# Reading a nanobody interface on a DUF3107 protein

A polar helix beside a β-strand poses a chemical problem: both already form hydrogen bonds with water, so a binder must replace that water with well-placed partners of its own. Here such a site lies on a DUF3107 domain-containing protein from Arcanobacterium, and the binder is a nanobody.

The target sequence, possibly one domain of the protein: MEITIGIRDAVSPVNLDVDMSADELMNLITSSLESNSPVKLDGSDGTILFVPAASFGYVRIAKEEQRRVGFGFV

The starting nanobody: EVQLLESGGGEVQPGGSLRLSCAASGFTISKYDMHWYRQAPGKQREWVSTINPSGSTNYAESVKGRFTISRDNAKNTLYLQMSSLRAEDTAVYYCARSEEGSSFKKVWGQGTLVTVKP

Co-folded model of the target and the binder:
Amino acid sequence: MEITIGIRDAVSPVNLDVDMSADELMNLITSSLESNSPVKLDGSDGTILFVPAASFGYVRIAKEEQRRVGFGFV
Amino acid sequence: EVQLLESGGGEVQPGGSLRLSCAASGFTISKYDMHWYRQAPGKQREWVSTINPSGSTNYAESVKGRFTISRDNAKNTLYLQMSSLRAEDTAVYYCARSEEGSSFKKVWGQGTLVTVKP
Repeated sequence: MEITIGIRDAVSPVNLDVDMSADELMNLITSSLESNSPVKLDGSDGTILFVPAASFGYVRIAKEEQRRVGFGFV
Repeated sequence: EVQLLESGGGEVQPGGSLRLSCAASGFTISKYDMHWYRQAPGKQREWVSTINPSGSTNYAESVKGRFTISRDNAKNTLYLQMSSLRAEDTAVYYCARSEEGSSFKKVWGQGTLVTVKP
């Protein structure tokens, strides 16, 4: 699942592919923000993203395109 | 040593109920995100539910209204109450622990099999 993380005061958002459902991701982010804990994500390619709660701007979950050749969907 | 041990799986008819248990040792479950996952044969492991340190709960859309996650902090045990079970709920169910707000390195249990037979 491809996502974009918006970071407050950053020039560019961060794109990441994560091995979780939208439901799981929303639970993780909501829980972090409620407890003022960092959002900590492993990307599918081994990228590690750590965002302090105060720096979290937004998340955009890409609308999954229907089965198109050239995209690796699981 | 950190360990998670699931139990309570078995065979059940459609519409039936089961309660899964996950006995934790080596850590205090109320300090972590505690999860249930499941894996049906030939499918990827999927997230089912989480209870966080504050006691807030959340569920995958496919199980909302039918499953309830809970914990007993005195027994250091996580539960999943499943009701209105369907054939598609057939899977190995796993208990998992993670740091709050983290997808990093979960600790996994061995799993318990739930079979919903027609």

All structures and effects on binding are a prediction model's plausible guesses, not measurements. Numbering runs sequentially along each chain rather than by an antibody scheme, and residues belong to the binder unless marked as the target's.

At the start, framework residues Y37 and W47 and the CDR2 loop meet the target's helix, while CDR3 pairs with its strand at target K40. Each variant is made from, and compared with, the reference, meaning the best design so far. Substitutions carry forward only where stated.

## CDR3 along the strand

G101->V replaces a glycine whose backbone hydrogen-bonds to that of target K40. The variant is a poorer predicted binder. The model cannot place it reliably, which suggests little room for a side chain where the backbones meet.

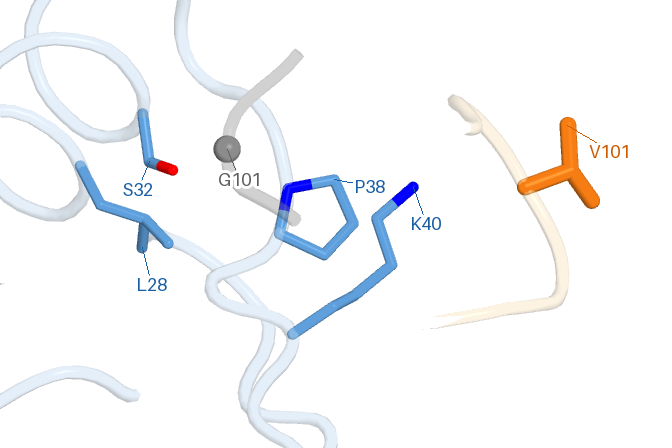
G101->V laid onto the reference pose, with the old residue gray, the new one orange, and target L28, S32, P38 and K40 blue. In every panel, a dashed line is a polar contact in that particular model; the text counts only contacts that most of the models share.

F104->L exchanges a ring that rests against target K40, L41, D42 and I48. Predicted binding is stronger, and this variant becomes the reference. Leucine keeps these neighbors except target L41, so a smaller aliphatic group may fit this surface more easily.

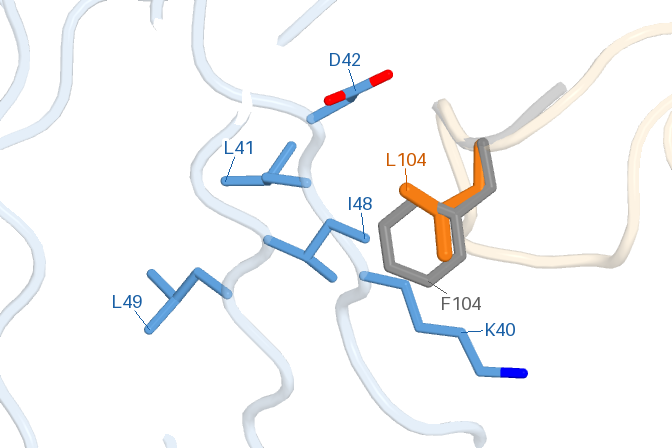
F104->L beside target K40, L41, D42, I48 and L49.

## Around the end of the helix

E100->P removes a glutamate that hydrogen-bonds to target S35. The substitution is predicted to improve binding and is kept. Proline only brushes target S35, S37 and P38, and N52 loses its bond to target S31. The gain may come from stiffening the loop or shedding a charge near an acidic target.

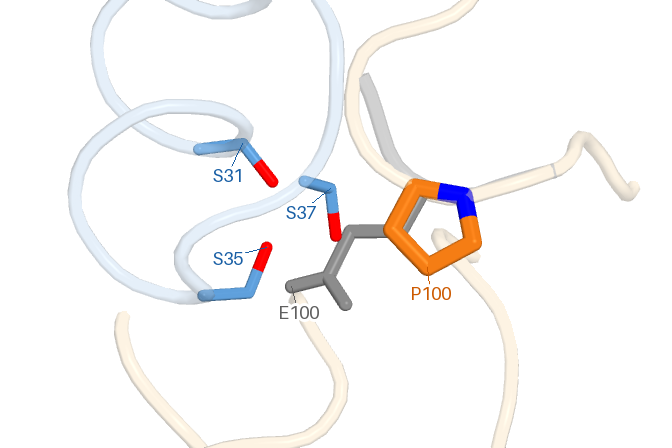
E100->P with target S31, S35 and S37.

D33->E lengthens a CDR1 side chain that now hydrogen-bonds to target S31. By the model, this variant is less likely to bind. Glutamate merely grazes that serine, while N52 switches its bond from target E34 to target S31. The extra methylene probably carries the carboxylate out of position.

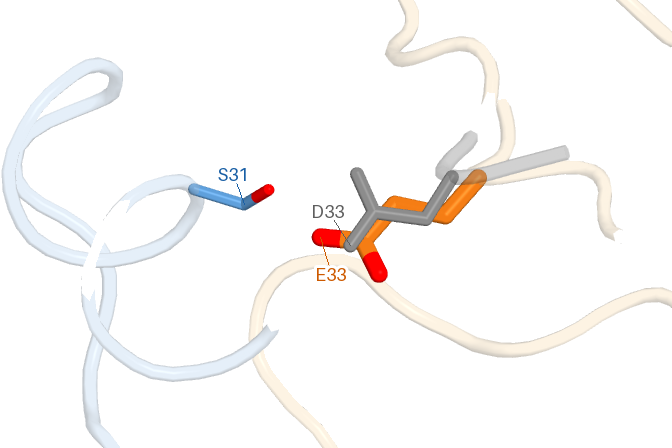
D33->E next to target S31.

P100->N puts an amide where proline lightly meets target S35, S37 and P38. Predicted binding is weaker. Yet asparagine hydrogen-bonds to target S31, S35 and S37, E99 gains a salt bridge to target K40, and N52 replaces D33 as a partner of target S31. Since neutral asparagine also trails proline, loop rigidity seems a better explanation than charge alone.

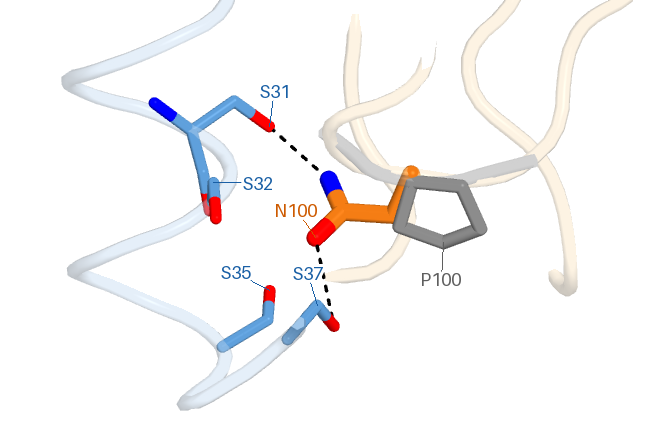
P100->N among target S31, S32, S35 and S37.

N52->Q and E99->D come together, where N52 bonds to target E34 and E99 has no lasting contact. The variant is a better predicted binder, and both substitutions enter the reference. Q52 hydrogen-bonds to target N27 and T30 and lies against target S31, while D99 skims target K40. Elsewhere, S54 gains a bond to target E34 and N58 to target N27, P100 settles against target S35, and L104 leaves target I48. Glutamine's reach plausibly helps, but neither substitution can be credited alone.

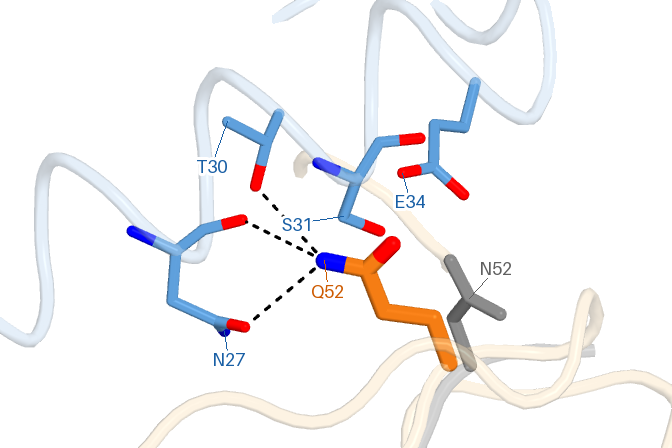
N52->Q with target N27, T30, S31 and E34.

## CDR1 opposite the helix

D33->R reverses the charge of the residue bonded to target S31. This is predicted to impair binding severely. No dependable pose emerges, perhaps because a long cation cannot stand in for a short hydrogen-bond acceptor.

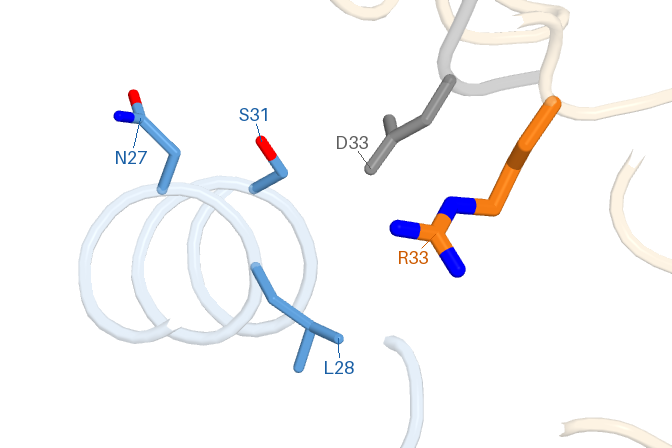
D33->R near target N27, L28 and S31.

D33->Y trades the same partner of target S31 for a phenol. The result is a much poorer predicted binder. The nanobody docks differently, with tyrosine against target D19, M20 and D42 and bonded to the backbone of target D42. The ring presumably does not fit the original arrangement.

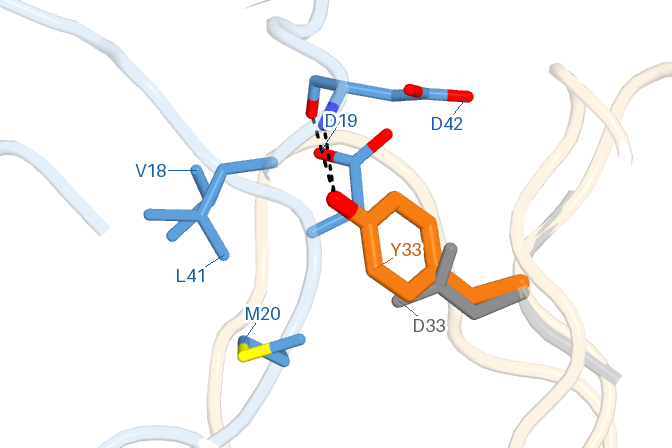
D33->Y with target V18, D19, M20, L41 and D42, the reference laid onto the new pose.

## The returning arm of CDR3

K106->S shortens a lysine in marginal contact with target E24. The model finds this variant far less likely to bind and gives it no reliable placement. Attraction to the acidic helix may matter, though so slight a contact does not explain so large an effect.

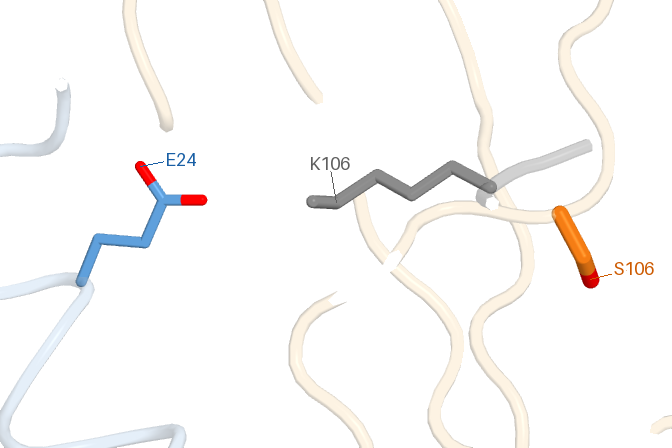
K106->S laid onto the reference pose near target E24.

S103->Y enlarges a serine that hydrogen-bonds to the backbone of target K40 and D42. Predicted binding is much weaker. Tyrosine keeps the backbone pairing with target K40, lies against target M20, L28 and L41, and bonds to the backbone of target D19. However, Q52 loses its bonds to target N27 and T30, suggesting that bulk here pulls CDR2 out of register.

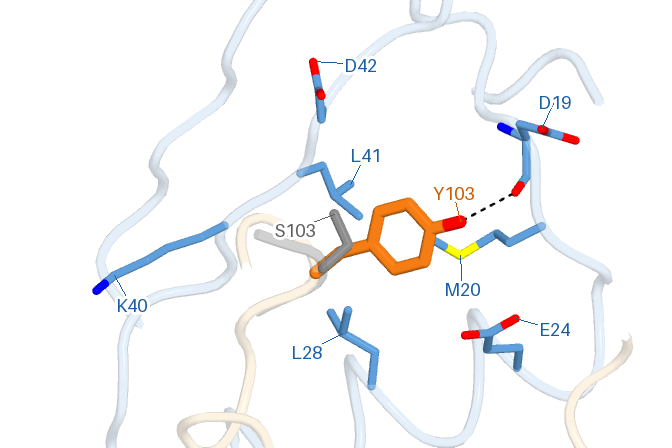
S103->Y amid target D19, M20, E24, L28, K40, L41 and D42.

## The helix face and its neighboring loops

T50->N alters a residue that both bonds to and rests on target N27, and the accompanying Y59->F alters one with no persistent contact. Together they are predicted to impair binding greatly. N50 keeps the hydrogen bond without the packing, and Q52 loses its bond to target T30. Threonine's branched shape may matter, but its role is not isolated.

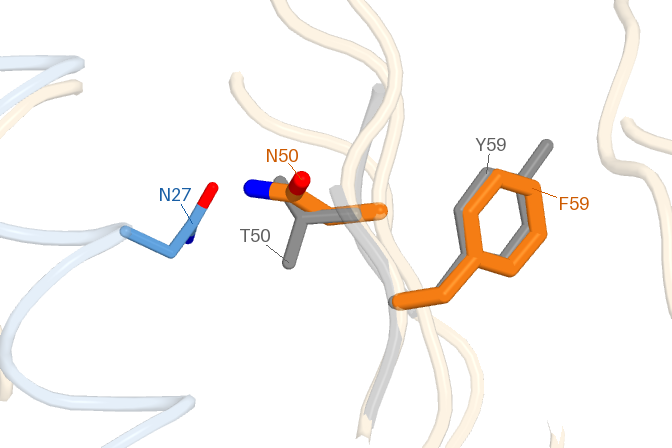
T50->N and Y59->F with target N27.

D33->T offers a hydroxyl in place of the carboxylate bonded to target S31. This is a far poorer predicted binder. Threonine scarcely reaches the serine, Q52 shifts its bonding from target N27 and T30 to target S31, and N58 stops packing against target N27. Aspartate may therefore help organize its neighbors.

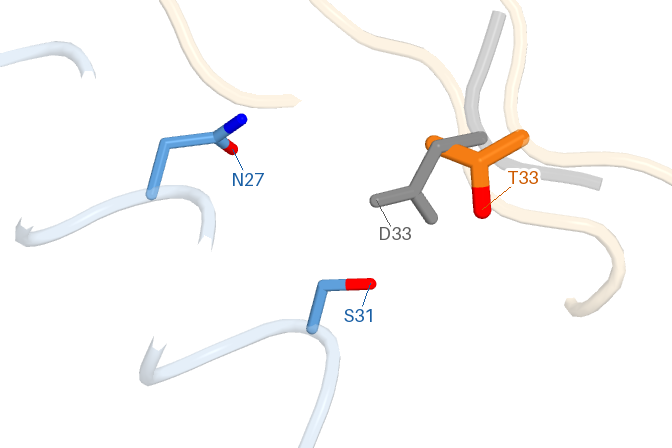
D33->T beside target N27 and S31.

D33->F and S56->R replace hydrogen-bond partners of target S31 and E34, respectively. By the model, the variant is much less likely to bind. Its pose is uncertain. The result resembles other losses of the acid at position 33, although arginine may contribute.

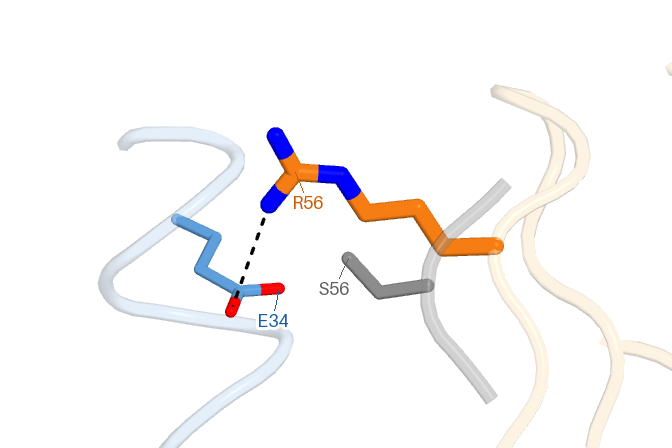
S56->R facing target E34.

G101->L adds a side chain to the glycine whose backbone now bonds to target S31 as well as target K40. Predicted binding is far weaker. As with valine, no trustworthy pose appears, again suggesting crowding between helix and strand.

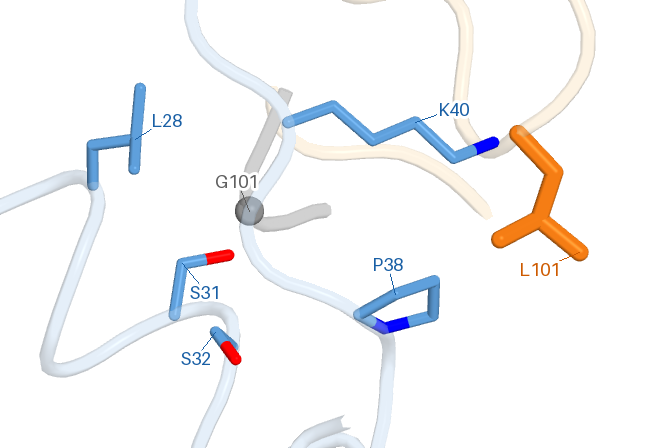
G101->L laid onto the reference pose, with target L28, S31, S32, P38 and K40.

H35->Y enlarges a ring that just reaches target N27. The substitution is predicted to impair binding sharply. Tyrosine's contact is equally faint, but Q52 loses its bonds to target N27 and T30, so the effect is probably indirect.

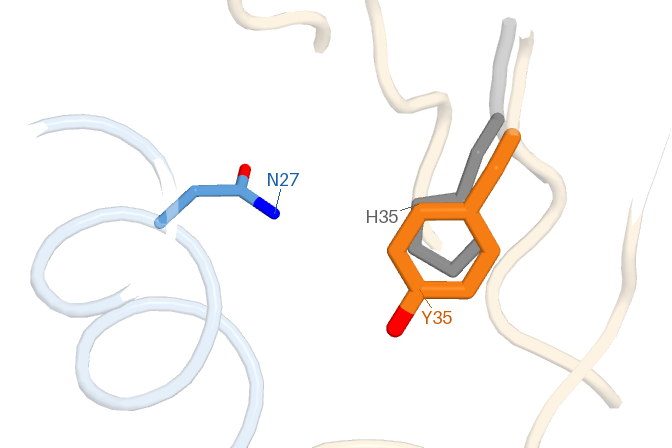
H35->Y near target N27.

S56->L removes a hydroxyl bonded to target E34. Predicted binding is about unchanged, and the reference keeps serine. Leucine only grazes the glutamate, and S54 also loses its bond to it. These bonds apparently add little, perhaps because water serves equally well.

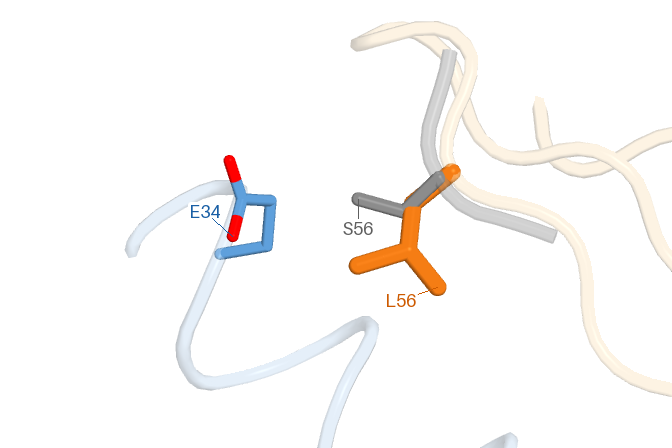
S56->L beside target E34.

## Across the strand and helix

S102->G strips away a side chain lying against target K40. The variant is a much poorer predicted binder. Glycine makes only glancing contact with target L28 and K40, while Q52 trades its bonds to target N27 and T30 for target E34, which S54 releases. A looser CDR3 may let the whole interface slip.

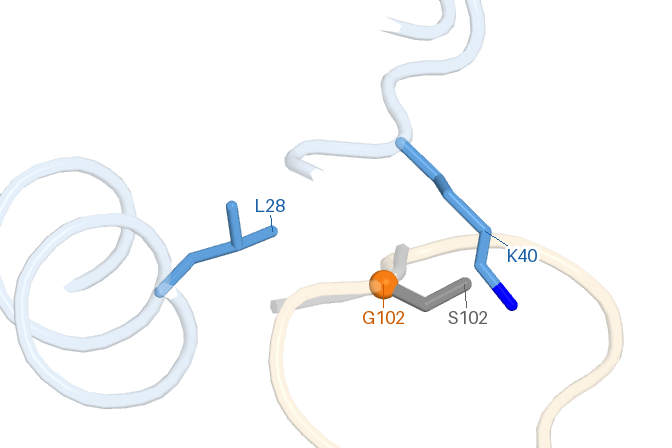
S102->G with target L28 and K40.

H35->A and S56->G trim a histidine at the fringe of target N27 and a serine bonded to target E34. Predicted binding is weaker. Neither new residue holds a contact, Q52 loses its bond to target T30, and G101 loses its bond to target S31. Lost support from histidine or added flexibility from glycine could each be responsible.

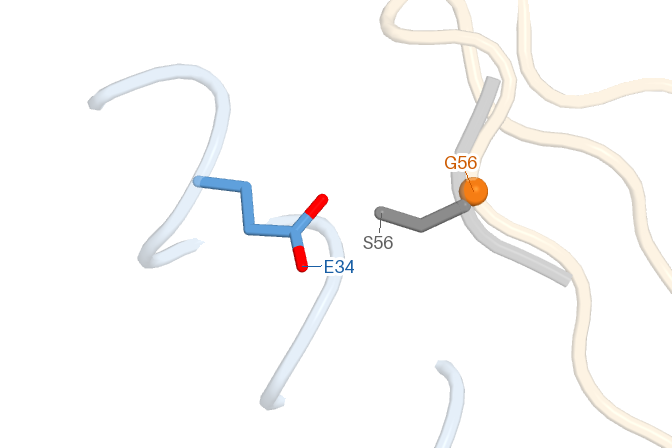
S56->G near target E34.

S102->W puts an indole where serine meets target K40. The model makes this variant far less likely to bind. Tryptophan lies against target I48, G101 gains a bond to target K40, and L104 reaches target L41. Meanwhile, Q52 loses its bonds to target N27 and T30, and S54 its bond to target E34. Because glycine causes the same losses, serine's size seems to keep the loops aligned.

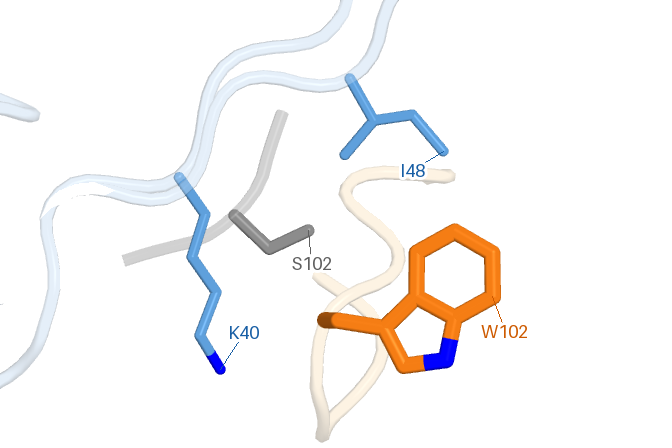
S102->W with target K40 and I48, the reference laid onto the new pose.

## The whole interface

The best design carries N52->Q, E99->D, E100->P and F104->L. It is a far better predicted binder than the start, with moderate confidence in its modelled interface.

Its sequence: EVQLLESGGGEVQPGGSLRLSCAASGFTISKYDMHWYRQAPGKQREWVSTIQPSGSTNYAESVKGRFTISRDNAKNTLYLQMSSLRAEDTAVYYCARSDPGSSLKKVWGQGTLVTVKP

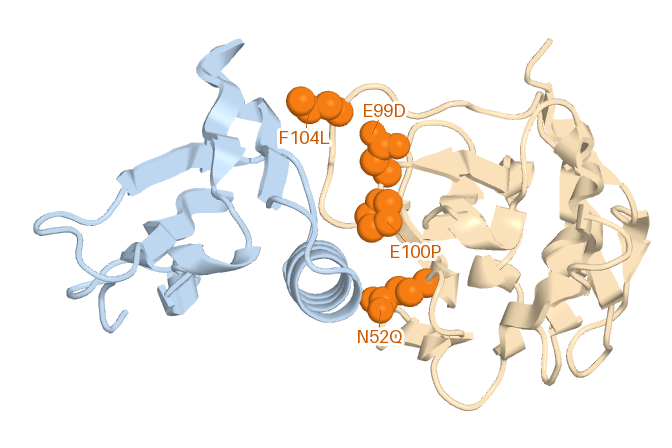
The final complex, with the target pale blue, the binder pale orange, and side chains that differ from the start as orange spheres.

Along the helix, the predictions favor polar side chains of closely matched length. These are a short acid at D33 for target S31, a long amide at Q52 (introduced together with D99) for target N27 and T30, and T50 and N58 around target N27. Y37 and W47 cover the region around target E24, though neither is varied. H35 and K106 appear worth keeping despite their faint contacts, whereas position 56 tolerates leucine.

Along the strand, the predictions favor a compact CDR3 that pairs with the backbone of target K40, with proline at 100, glycine at 101, serines at 102 and 103, and leucine at 104. They disfavor bulk at 33, 35 and 101 to 103, and glycine at 102. They also argue against adding contacts for their own sake, especially when Q52 gives up its hold on target N27 and T30 in exchange.